User: A lone tryptophan sits on a strand of my target, the UPF0125 protein SALB1_3432 from an unclassified Salinisphaera. What does a nanobody need to bind there?

Target: MKQVDVVFALPGRCWRESVRIQAHATAAQVANASGLDAVCRAETGQAPSAYGVYGRKIGGEQVIADGQRLELYRPLTADPRERRRRRAGTDGAAPTA

Starting nanobody: QVQLVESGGGLVQAGGTLKLSCAASGSISSFINVAWYRQAPGKQRELVASISIFGSIDYADSVKGRFTISKDNAENTLYLRMNSLKPEDTAVYYCKALSLSGGELTTYWGQGTQVTVSS

Predicted structure:
Amino acid sequence: MKQVDVVFALPGRCWRESVRIQAHATAAQVANASGLDAVCRAETGQAPSAYGVYGRKIGGEQVIADGQRLELYRPLTADPRERRRRRAGTDGAAPTA
Amino acid sequence: QVQLVESGGGLVQAGGTLKLSCAASGSISSFINVAWYRQAPGKQRELVASISIFGSIDYADSVKGRFTISKDNAENTLYLRMNSLKPEDTAVYYCKALSLSGGELTTYWGQGTQVTVSS
């Protein structure tokens, strides 16, 4: 068993959960079990763009060590530059916010 | 506030089946993640299975292929069907729910139901 802290942040908002899970659980498994993957989807409409530990991006299949803090990175559509690109798109859809 | 009440535990022989229920006292529409945890004597509470509002399901390896998590939104109830039970599955089983409302995340825990698997 291991204890992993999970964080997800948007501008001006942050969510934290702690999970006790099997020792070989991966970043993706920890993120799902913590519920913060679902928070990201509910608040932004998309999955996290990446995972990280102490600011270093890691793969979803990487095992998280006991006592580490898993970071969920916001989706690109929550990025102001990505939202601008979507509004400028040429797909014929009505402009989006 | 929401209350979670587990039921369906009991004594069963190895190889047996149980179905646990977790009834919510109110609407579960704000539940973004629900899970079953268990705590065996002398051990810390561990994740058994989880399901998100978006359909992602995870199992502990020790139960994968034997246990099935599900939910019924119309009945406000979470389930854990446990097949091929082993003495190692003996524990108090807890229901957990995460509710997201207005950007605020709230955790609810049930009181637990005892599962005892005799060899």

Model: The site spans that strand and a neighbouring helix. All structures and binding effects here come from computation, not experiment. Numbering runs sequentially along each chain, without an antibody scheme. Each step mutates the working design, the best nanobody so far.

User: What happens with methionine in place of Phe54 and glutamate in place of Gly103?

Model: Predicted binding is much weaker. Phe54 in CDR2 originally rests on the target's helix at Ala38, Arg41 and Ala42, while the backbone of Gly103 in CDR3 hydrogen-bonds to target Trp15. The variant has no reliable placement, so its contacts cannot explain the loss.

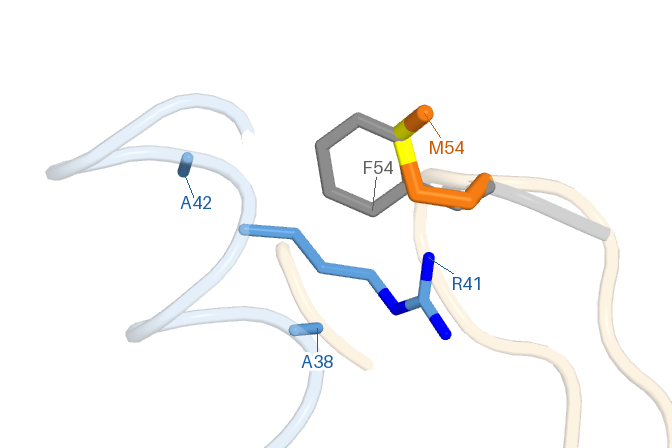
Methionine in place of Phe54, overlaid on the earlier pose by target Ala38, Arg41 and Ala42 (old side chain gray, new orange, target blue). Throughout, dashed lines are the polar contacts of just the one model drawn; the text goes by what most predictions agree on, which may be fewer bonds.

User: And phenylalanine in place of Asn33, with tyrosine in place of Phe54?

Model: The pair is predicted to bind better and becomes the working design. In CDR1, Phe33 trades a hydrogen bond to target Asn32's backbone for packing across target Ala33, Ser34 and Gly35, small residues that plausibly leave room for a ring. Tyr54 keeps the helix contacts and adds a hydrogen bond to target Ala42's backbone. Either mutation could be responsible.

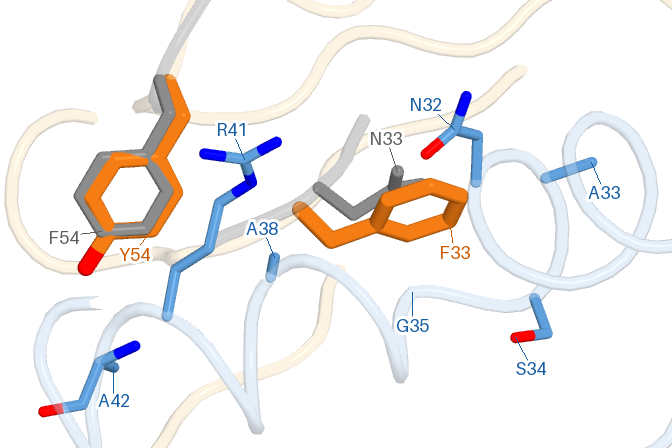
Phenylalanine in place of Asn33 and tyrosine in place of Phe54, along target Asn32 to Ala42.

User: Leucine in place of Phe33, and glycine in place of Ser50?

Model: This is less likely to bind, by the model. Leu33 reaches only target Gly35, suggesting it covers the patch less well than a ring. Gly50 loses serine's faint touch on target Ala33.

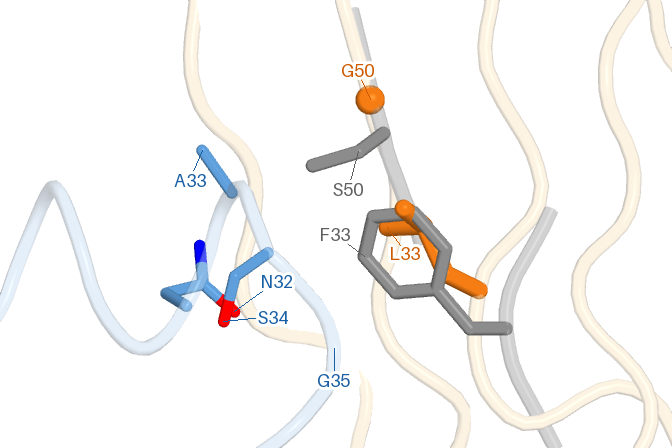
Leucine in place of Phe33 and glycine in place of Ser50, near target Ala33 to Gly35.

User: What about aspartate in place of Ser56 and glutamine in place of Leu100?

Model: Predicted binding is far weaker. Asp56 gains a salt bridge to target Arg41, and Gln100 hydrogen-bonds to target Glu43, but leucine's packing on target Val39 and Glu43 disappears. Exposed polar bonds may not repay lost hydrophobic contact.

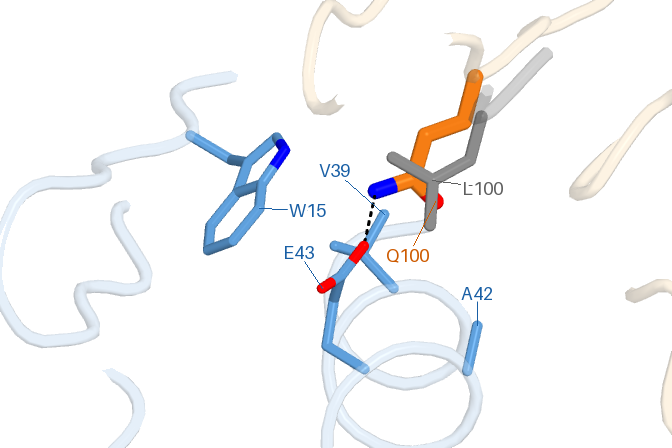
Glutamine in place of Leu100, near target Val39 and Glu43.

User: Leucine in place of Phe33 again, with proline in place of Gly103?

Model: The model makes this much less likely to bind. Leu33 again touches only target Gly35. Pro103 keeps the backbone bond to target Trp15, but the nanobody's Leu47, Leu98 and Leu100 each lose a contact.

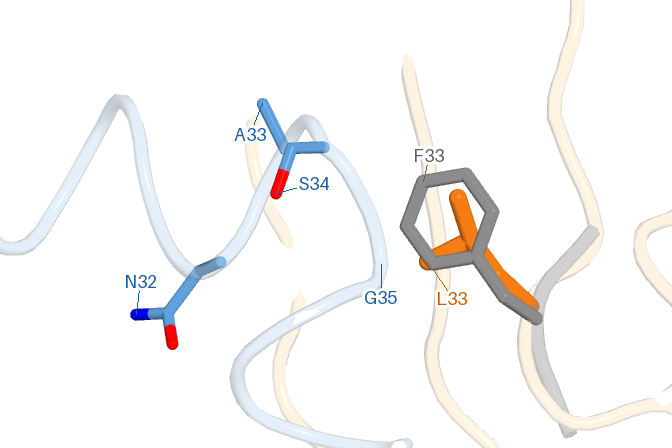
Leucine in place of Phe33, beside target Ala33 to Gly35.

User: Leucine in place of Tyr59, plus proline in place of Leu100?

Model: It is predicted to bind much worse. Position 59 loses only a glancing contact with target Gln22. Pro100 leaves target Val39 and Glu43, and Gly103's bond to target Trp15 goes too, perhaps because proline reshapes CDR3.

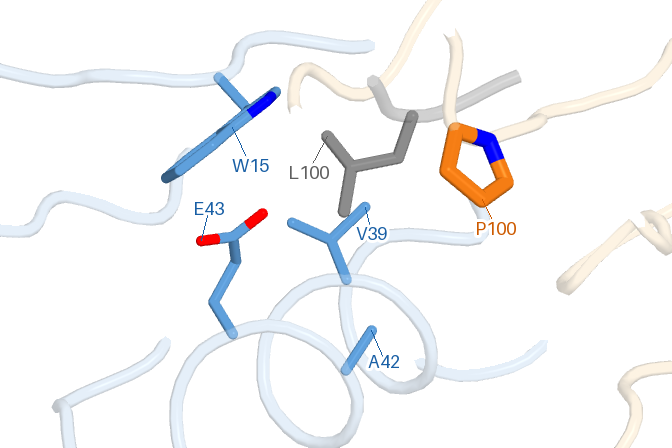
Proline in place of Leu100, near target Trp15, Val39 and Glu43.

User: Histidine in place of Tyr59 and arginine in place of Gly102?

Model: Predicted binding is about unchanged, so the working design stays. Neither new side chain contacts the target steadily, and the old residues hardly did.

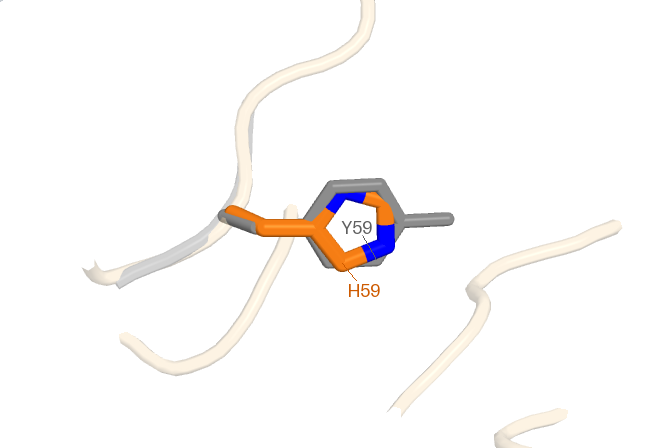
Histidine in place of Tyr59, with no target residue close enough to draw.

User: How about histidine in place of Gly103 and tryptophan in place of Leu105?

Model: Binding is much less likely, by the model. Leu105 normally nestles among target Trp15, Glu17 and Val39. Larger residues may crowd that spot, though the variant's position is too uncertain to tell.

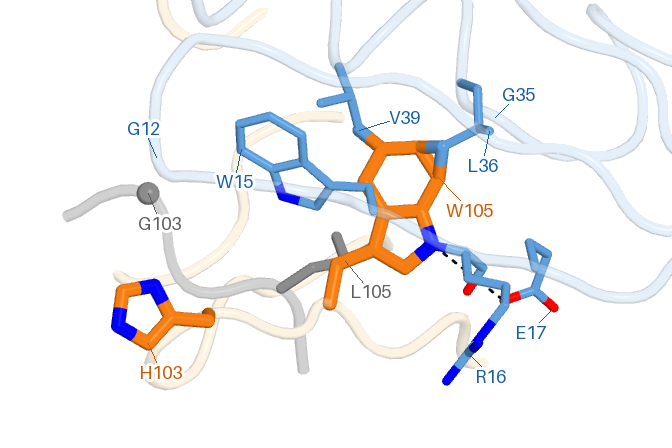
Histidine in place of Gly103 and tryptophan in place of Leu105, near target Trp15, Glu17 and Val39.

User: Arginine in place of both Ser101 and Thr107?

Model: Predicted binding is stronger, and both mutations join the working design. Threonine's hydrogen bond to target Glu17 becomes a salt bridge from Arg107. That charge pairing is the likelier cause, since position 101 makes no steady contact before or after.

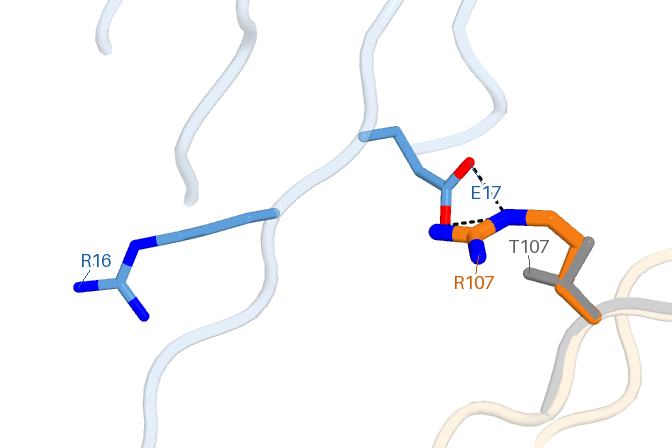
Arginine in place of Thr107, beside target Arg16 and Glu17.

User: Isoleucine in place of Tyr54, with asparagine in place of Gly103?

Model: This is predicted to bind far worse. It removes both the ring on the target's helix and the flexible glycine by target Trp15, and no dependable complex emerges to show which matters more.

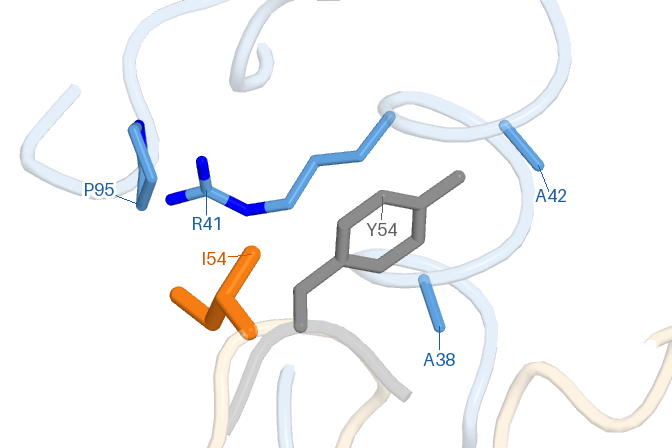
Isoleucine in place of Tyr54, near target Ala38, Arg41 and Ala42.

User: Leucine in place of Ile32, arginine in place of Ser52 and aspartate in place of Arg107?

Model: Predicted binding is much weaker, with no trustworthy pose. Ile32 normally lies against target Ala38 and Val39, and Ser52 grazes that alanine. Arginine may be too bulky there, and Asp107 could repel target Glu17.

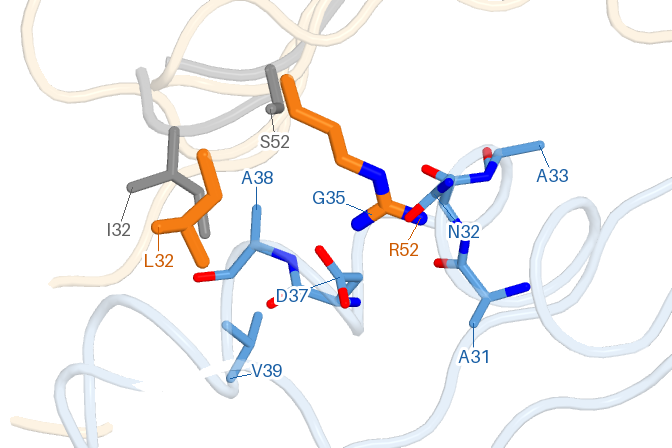
Leucine in place of Ile32 and arginine in place of Ser52, overlaid on the earlier pose near target Ala38 and Val39.

User: Arginine in place of Tyr54, tryptophan in place of Leu98 and isoleucine in place of Arg107?

Model: The variant is far less likely to bind, by the model, and its placement is unclear. It gives up the helix-facing ring and Arg107's salt bridge, and enlarges a residue that touches target Glu17 and Gly35.

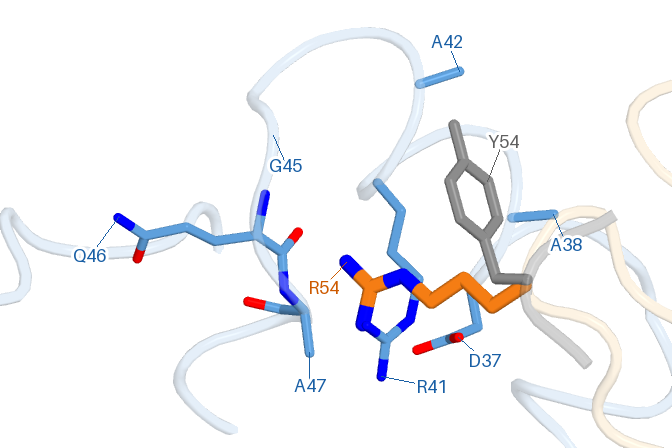
Arginine in place of Tyr54, overlaid on the earlier pose near target Ala38, Arg41 and Ala42.

User: Alanine in place of Val34, asparagine in place of Ser52 and phenylalanine in place of Asp58?

Model: These are predicted to bind better, and all three enter the working design. Where aspartate only skims the surface, Phe58 lies against target Ile21, Gln22, Gln29 and Ala33. Asn52 settles on target Ala38, while position 34 stays out of contact. Burying the ring plausibly helps most, though no step isolates it.

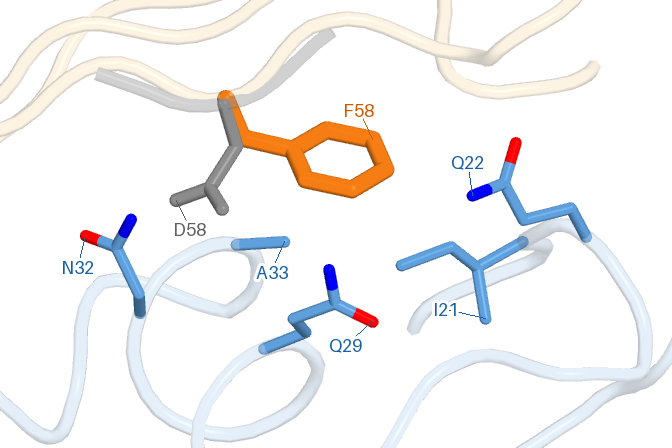
Phenylalanine in place of Asp58, among target Ile21, Gln22, Gln29 and Ala33.

User: Phenylalanine in place of Tyr54, and serine in place of Leu98?

Model: Predicted binding is weaker. Phe54 still covers the helix but lacks the hydrogen bond to target Ala42, and Ser98 loses leucine's contact with target Glu17. Either loss could matter.

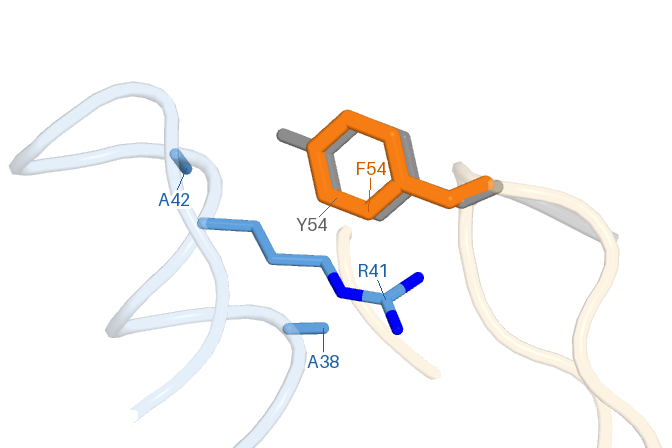
Phenylalanine in place of Tyr54, against target Ala38, Arg41 and Ala42.

User: Tryptophan in place of Tyr54, asparagine in place of Phe58 and valine in place of Leu105?

Model: The model expects this to bind worse. Trp54 packs on the helix without tyrosine's hydrogen bond. Asn58 swaps broad packing for a bond to target Gln29's backbone, and the shorter Val105 keeps target Trp15 but misses Glu17 and Val39.

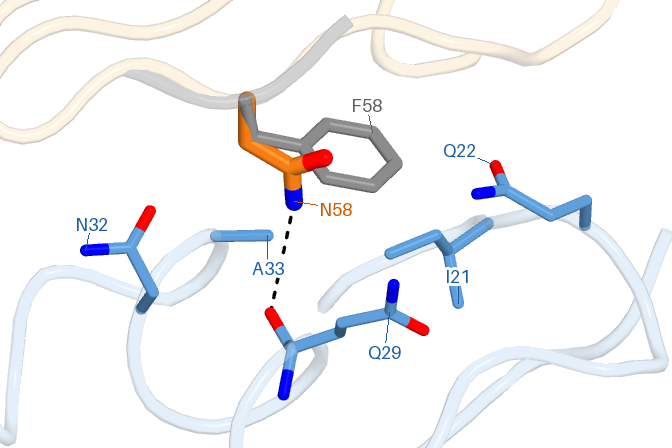
Asparagine in place of Phe58, near target Ile21, Gln29 and Ala33.

User: Isoleucine in place of Ser50, with histidine in place of Phe58?

Model: It is predicted to bind much worse. The nanobody docks differently, with Ile50 on target Ala38 and Val39, and His58 over by target Trp15 and Glu17. These contacts replace the earlier arrangement instead of adding to it.

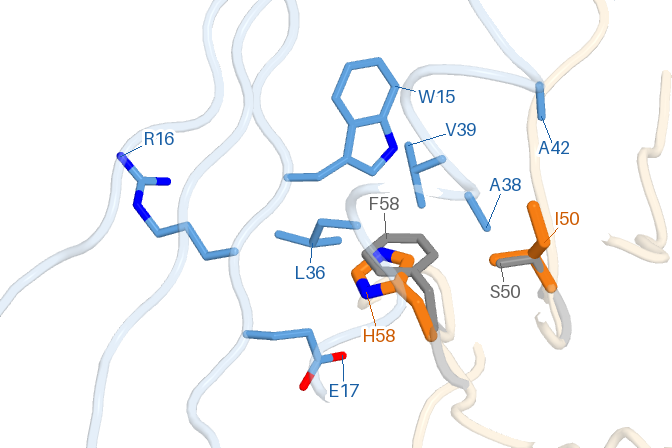
Isoleucine in place of Ser50 and histidine in place of Phe58, with the old binder overlaid on the new pose near target Trp15, Glu17 and Val39.

User: Isoleucine in place of Asn52, threonine in place of Tyr54 and phenylalanine in place of Leu105?

Model: Predicted binding is far weaker. Ile52 keeps target Ala38, but Thr54 only brushes target Arg41. Phe105 loses target Glu17, and Gly103's bond to target Trp15 disappears, suggesting a poorer fit at both helix and strand.

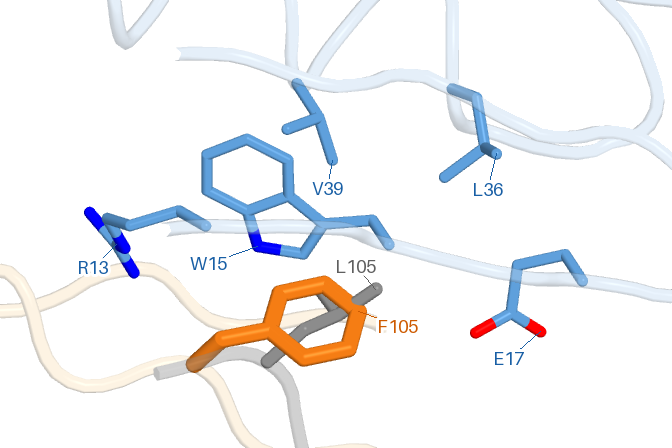
Phenylalanine in place of Leu105, near target Trp15, Glu17 and Val39.

User: Valine in place of Ile32, and proline in place of both Ser50 and Gly103?

Model: By the model, this is much less likely to bind. Pro50 gains packing on target Ala33, and Pro103 adds target Arg13 to its Trp15 bond. However, Val32 scarcely reaches the helix, and framework Leu47 loses its backbone pairing with target Arg20.

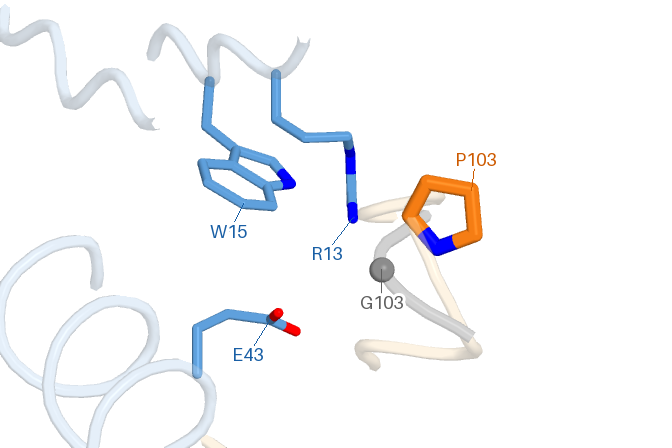
Proline in place of Gly103, near target Arg13 and Trp15.

User: Which design comes out best, and what does this target want?

Model: The working design with Phe33, Ala34, Asn52, Tyr54, Phe58, Arg101 and Arg107 is predicted to bind far better than the start, with a confidently modelled interface.

Final nanobody: QVQLVESGGGLVQAGGTLKLSCAASGSISSFIFAAWYRQAPGKQRELVASINIYGSIFYADSVKGRFTISKDNAENTLYLRMNSLKPEDTAVYYCKALSLRGGELTRYWGQGTQVTVSS

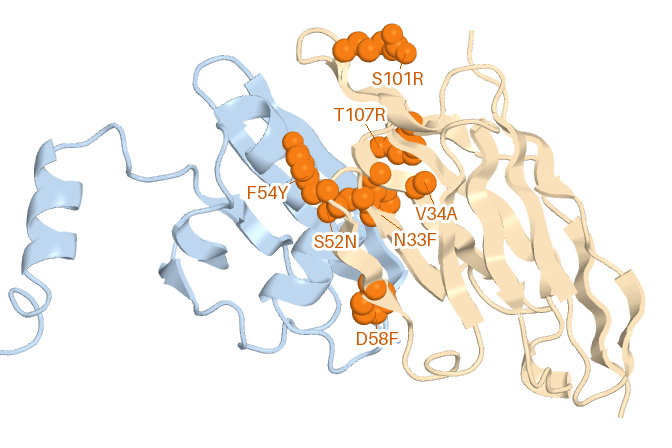
The whole final complex, target pale blue and nanobody pale orange, with changed side chains as orange spheres.

The predictions favor aromatic rings along the target's helix: Phe33 over target Ala33 to Gly35, Tyr54 on target Ala38 and Arg41, and Phe58 between target Ile21 and Gln29. They favor medium-sized aliphatic side chains at nanobody positions 32, 98, 100 and 105, and positive charge from Lys96 and Arg107 facing target Glu17. Backbone bonds from Gly103 to target Trp15 and from Leu47 to target Arg20 hold the strand.

Since mutations come in groups, individual roles remain inferences. Still, the predictions argue against replacing Gly103, removing the ring at position 54, resizing Leu105, or trading hydrophobic packing for polar bonds.